# Reading a minibinder's interface with acetolactate synthase, one replacement at a time

The target was acetolactate synthase from Pasteurellaceae, or possibly one domain of it: MKNYQISISAQWRPETLERILRVVRHRGFVAVDLQSRLENQQVKMELTVQSERALSLLTNQLTKLYGVTDVSVISDEN

The starting design was an 89-residue minibinder: MSFKEIYEKILNAARKFFNEILKAKKEKSLDYLGKVFALQVSEEQVEFVEEKSKELEKKFGGIEIEAEPYELGGKLRVEIILEGKVKDN

The site combined a target strand, running from Val30 to Glu39, with a helical surface bearing Leu17, Leu21 and Arg25. Loops added Trp12, Gly28, Phe29 and Asn40. The binder's first strand paired with the target strand through backbone hydrogen bonds, while side chains from its second and third strands reached the helix and nearby residues.

All structures and outcomes here were computed, so each change in binding is a prediction rather than a measurement.

## 1. V36F

Binder Val36, on the first strand, lay against target Leu21 and Leu34 and paired with the Leu34 backbone. V36F was evaluated against the starting design, and the prediction was strongly unfavorable.

The mutant could not be placed reliably on the target. An aromatic ring was probably too bulky for this spot, and the starting design remained the running best.

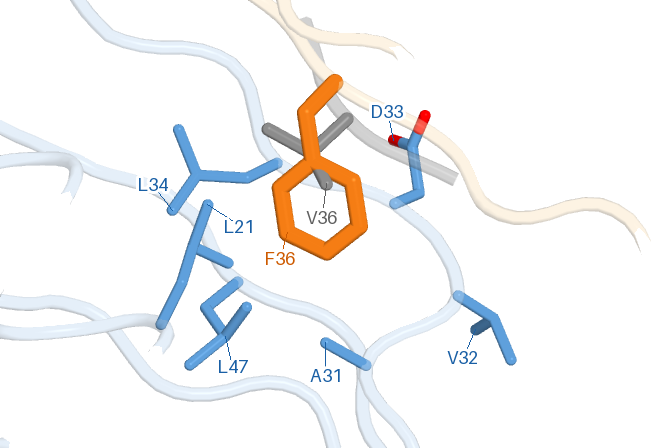
V36F is shown near target Leu21 and Leu34, with the old side chain in gray, the new one in orange and target residues in blue. Here and below, any dashes link polar atoms that lie close in one sampled model; the text follows the consensus of the predictions, so the two can differ.

## 2. L30A

Binder Leu30, in the loop before the first strand, rested on target Arg37. The short version for L30A: much better predicted binding.

Alanine still touched Arg37, and the backbone of binder Ser29 gained a hydrogen bond to that arginine. A smaller side chain may have let the loop settle more comfortably. L30A was carried forward.

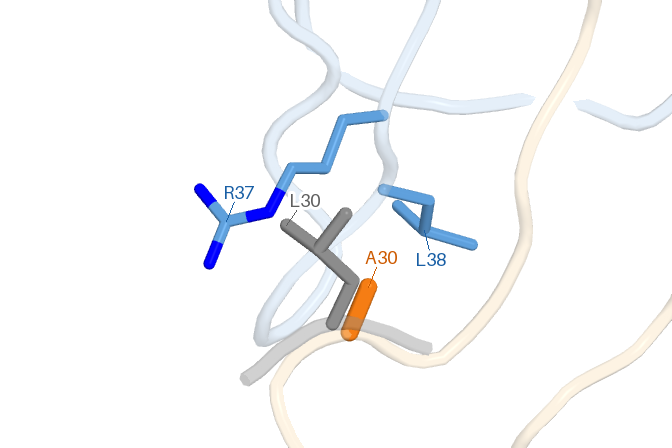
L30A is shown beside target Arg37 and Leu38.

## 3. E68D

Binder Glu68, on the second strand, had no consistent contact with the target. In the prediction, E68D appeared to have essentially no effect on binding.

The aspartate formed a salt bridge with target Arg25. That arginine already had a partner in binder Glu79, which may explain why another acid added little. Glu68 was kept.

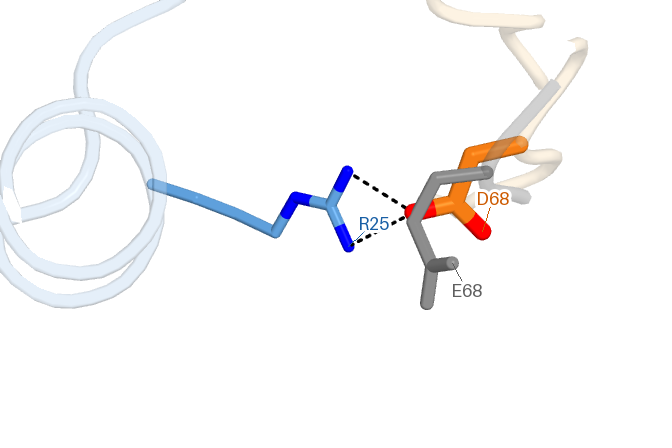
E68D is shown with target Arg25.

## 4. G34V

Binder Gly34, on the first strand, hydrogen-bonded through its backbone to target Ser36. The binder was changed by G34V, and what followed was a predicted impairment of binding.

Valine preserved the backbone pairing and touched target Leu17 and Ser36, but binder Val36 and Glu83 both lost contact with Leu17. The added bulk seemingly displaced existing packing, and the glycine stayed.

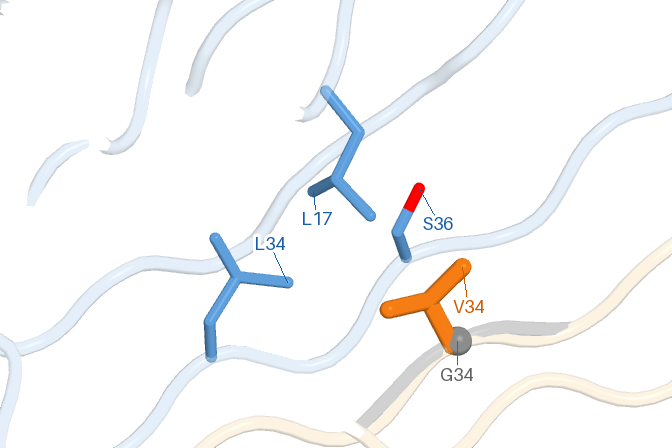
G34V is shown among target Leu17, Leu34 and Ser36.

## 5. E83V

Binder Glu83, on the third strand, leaned on target Leu17. The modeled complex suggested that E83V, versus the running best, left binding about the same.

Valine made no lasting contact with the target, which implies that the glutamate's touch on Leu17 was worth little. The replacement was not kept.

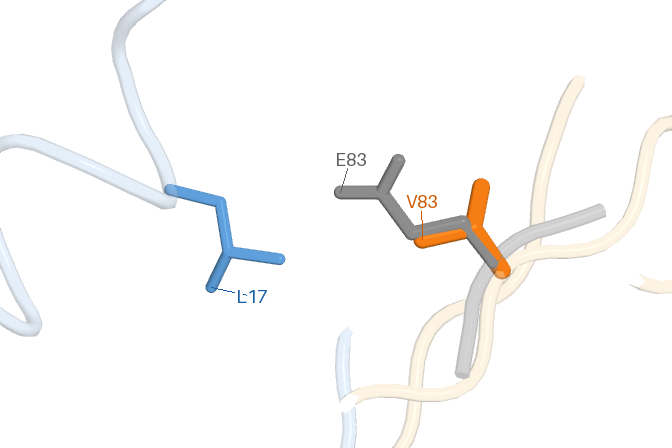
E83V is shown with target Leu17.

## 6. E79Q

Binder Glu79, on the third strand, touched target Leu21 and formed a salt bridge with target Arg25. E79Q was evaluated for its effect on binding, and the computed call was strongly unfavorable.

No dependable bound arrangement emerged. Glutamine is nearly the same size as glutamate but neutral, so the lost charge opposite Arg25 was the likely cause. The running best stood.

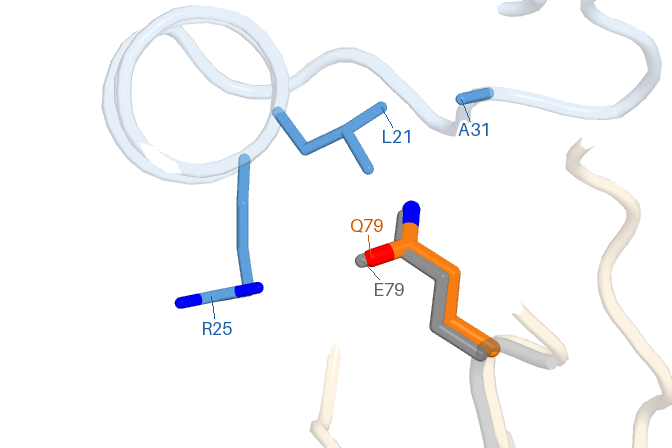
E79Q is shown near target Leu21, Arg25 and Ala31.

## 7. V36A

In the running best, binder Val36 contacted target Leu17, Leu21 and Leu34. The short version for V36A: better binding expected.

Alanine packed against Leu21 alone and stayed paired with the Leu34 backbone, while binder Ala38 gained a backbone hydrogen bond with target Ala31. Less bulk may have let the strands pair further along, a reading that also fits the result with phenylalanine. V36A joined L30A in the running best.

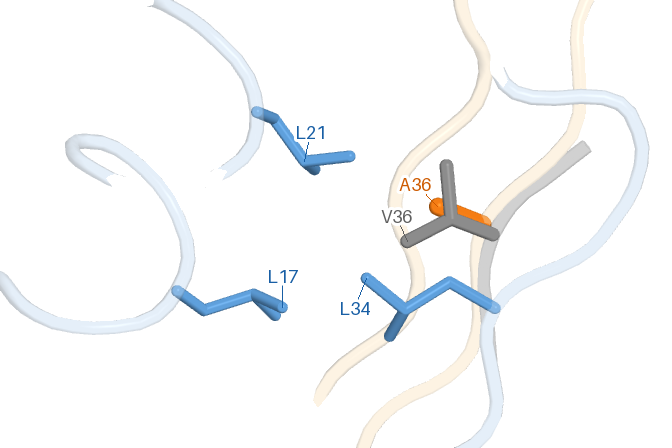
V36A is shown among target Leu17, Leu21 and Leu34.

## 8. Y32F

Binder Tyr32, on the first strand, sat against target Trp12 and Leu38 and paired with the Leu38 backbone. Y32F appeared to leave predicted binding about where it was.

Phenylalanine reproduced all of these contacts, suggesting that the hydroxyl was dispensable. The running best kept its tyrosine.

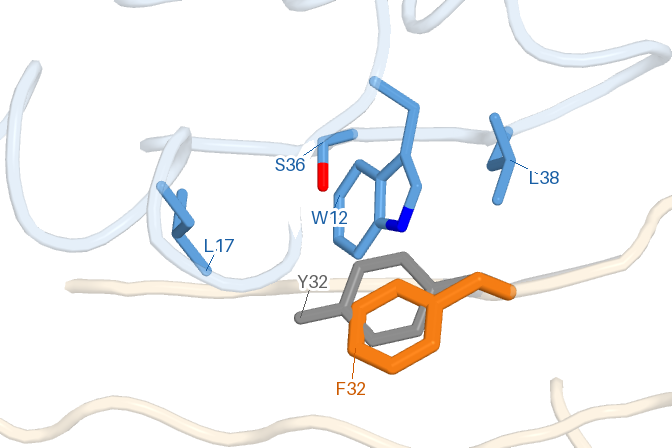
Y32F is shown with target Trp12, Leu17, Ser36 and Leu38.

## 9. E79D

Binder Glu79 still lay on target Leu21 and paired its charge with target Arg25. The binder was changed by E79D, and the predicted result was enhanced binding.

Aspartate held the salt bridge but left Leu21, and binder Asp31 lost a hydrogen bond to the backbone of target Asn40. Keeping the charge plausibly set this mutant apart from E79Q, but the contacts do not explain its advantage over glutamate. E79D was carried forward with L30A and V36A.

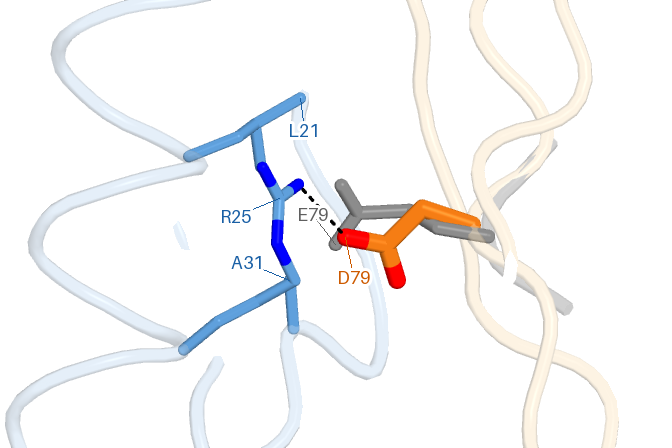
E79D is shown near target Leu21, Arg25 and Ala31.

## 10. A36I

Binder Ala36 touched target Leu21 and hydrogen-bonded to the backbone of target Leu34. The modeled complex suggested that A36I, versus the running best, loosened binding greatly.

Isoleucine reached target Leu17, Leu21 and Leu34, and polar contacts appeared elsewhere with target Arg25, Ser36 and Asn40. However, binder Ala38 lost its pairing with target Ala31, and binder Ile81 came off target Leu17. Bulk at this position probably wedged the strands apart at one end, a cost the new contacts did not repay. Alanine stayed.

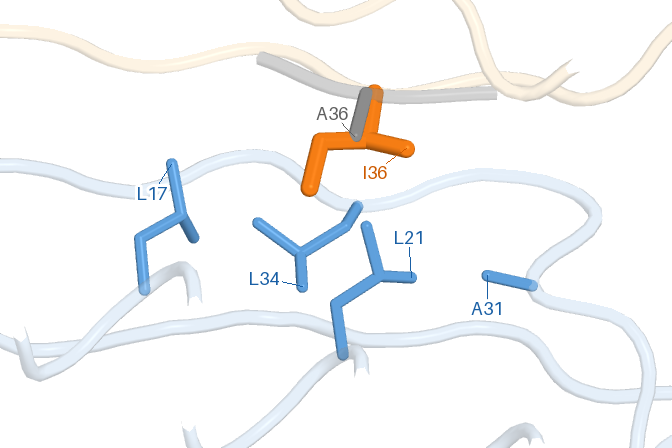
A36I is shown among target Leu17, Leu21, Ala31 and Leu34.

## 11. K35Y

Binder Lys35, on the first strand, formed a salt bridge with target Asp33. K35Y was evaluated for its effect on binding, and the prediction was neutral.

Tyrosine hydrogen-bonded to that aspartate and lay along target Asp33, Leu34 and Gln35. These contacts may have roughly offset the lost salt bridge. The replacement was not adopted.

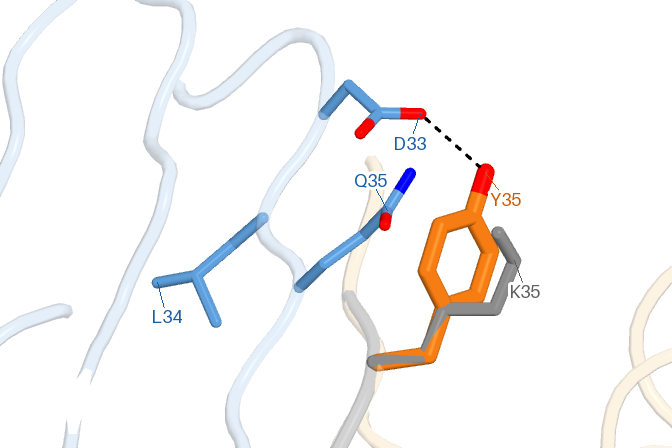
K35Y is shown beside target Asp33, Leu34 and Gln35.

## 12. K35R

This replacement exchanged binder Lys35, the partner of target Asp33, for another positive residue. The short version for K35R: likely no change in predicted binding.

Arginine kept the salt bridge and also touched target Gln35. The position seemed tolerant of long side chains able to bond with Asp33, and lysine remained.

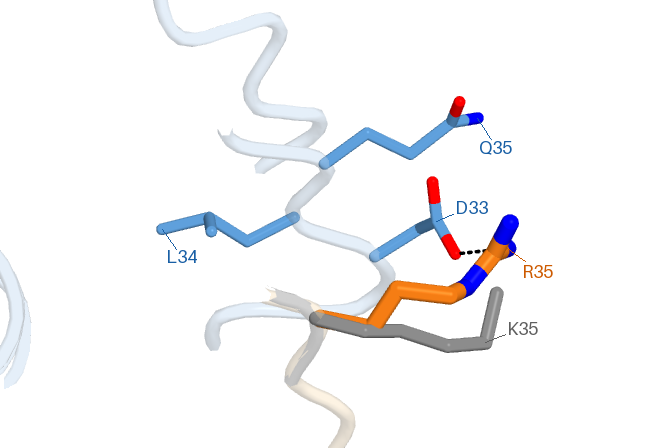
K35R is shown beside target Asp33, Leu34 and Gln35.

## 13. S29R

Binder Ser29, a loop residue, hydrogen-bonded through its backbone to target Arg37. In the modeled complex, S29R appeared to make no real difference to binding.

The new arginine only grazed target Arg37 and Glu39, and the hydrogen bond was no longer seen. That bond alone therefore seems unlikely to explain the gain from L30A. Serine was retained.

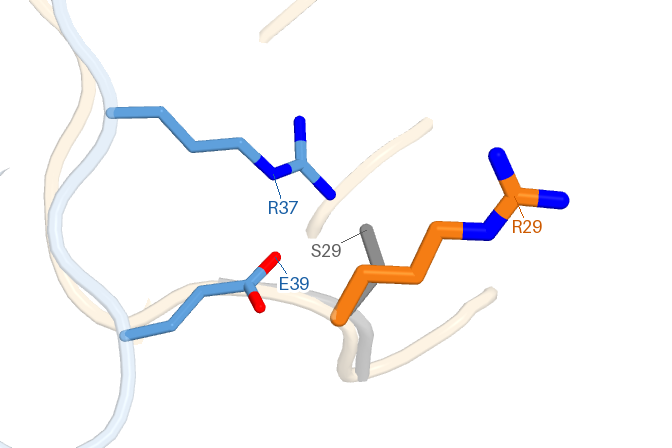
S29R is shown with target Arg37 and Glu39.

## 14. L33D

Binder Leu33, on the first strand, lay against target Arg37. The binder was changed by L33D, and what followed was a severe predicted impairment.

The mutant had no trustworthy placement on the target. An acid near an arginine might look attractive, but leucine probably covered the nonpolar stem of Arg37, and aspartate is also a poor strand former. Leucine stayed.

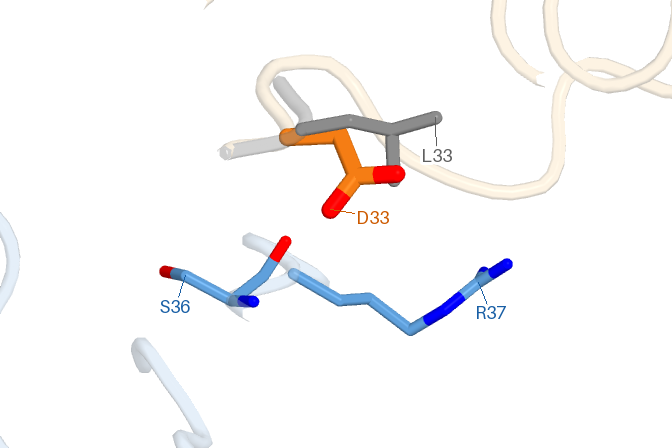
L33D is overlaid on the earlier design's pose, near target Ser36 and Arg37.

## 15. D79I

Binder Asp79 formed a salt bridge with target Arg25. The modeled complex suggested that D79I, versus the running best, loosened binding sharply.

Isoleucine merely brushed target Leu21, Arg25 and Ala31. Binder Glu68 took up a salt bridge with Arg25, and binder Leu72 replaced binder Arg77 against target Val30. Together with E79Q, this suggested that the negative charge was needed at position 79 itself. The aspartate was kept.

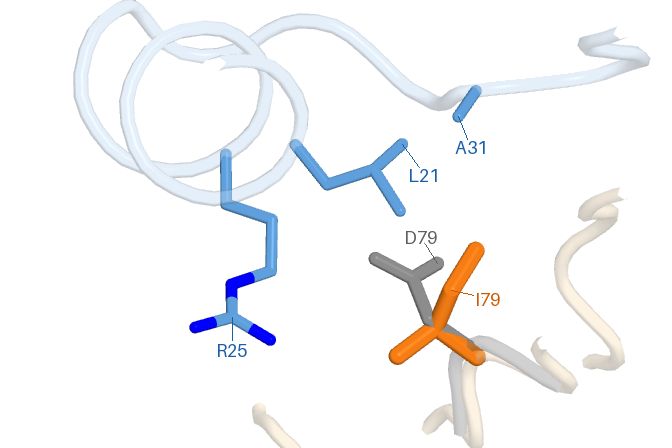
D79I is shown near target Leu21, Arg25 and Ala31.

## 16. Y32D

Binder Tyr32 rested on target Trp12 and Leu38 and paired with the Leu38 backbone. Y32D was evaluated for its effect on binding, and the computed call was strongly unfavorable.

No convincing complex was predicted. Since phenylalanine had been tolerated, the likely cause was trading an aromatic ring for a charge beside nonpolar target residues. The running best was unchanged.

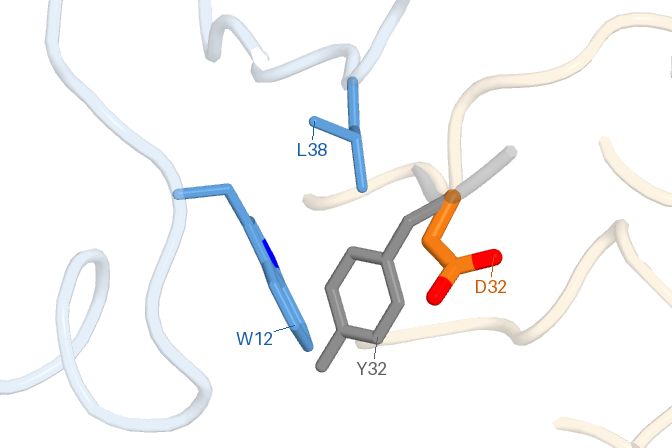
Y32D is overlaid on the earlier design's pose, near target Trp12 and Leu38.

## The final design

The overall best was L30A+V36A+E79D. Its interface was modeled with confidence, and it was predicted to bind far better than the starting design.

Its sequence was: MSFKEIYEKILNAARKFFNEILKAKKEKSADYLGKAFALQVSEEQVEFVEEKSKELEKKFGGIEIEAEPYELGGKLRVDIILEGKVKDN

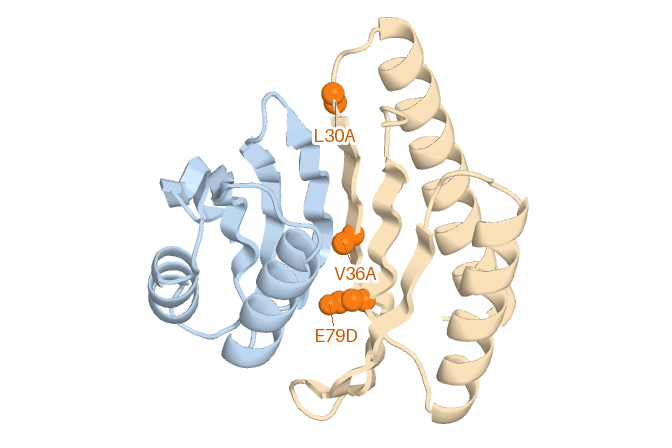
The whole final complex is shown with the target in pale blue, the binder in pale orange and the side chains that differ from the start as orange spheres.

## What this target wants from a binder

The predictions favored a binder strand that pairs closely with the target's, with binder positions 31, 32, 34, 36 and 38 bonding to the backbone between target Leu38 and Ala31. Small residues suited this stretch and its adjoining loop: alanine at binder positions 30 and 36, and glycine at 34.

Among larger side chains, they favored an aromatic ring at binder position 32 against target Trp12 and Leu38, leucine at 33 against target Arg37, and an acid at 79, preferably aspartate, opposite target Arg25. Binder positions 29, 35, 68 and 83 tolerated the replacements tried.

The predictions argued against added bulk at binder positions 34 and 36, even when it brought new contacts, as well as aspartate at 32 or 33 and an uncharged residue at 79.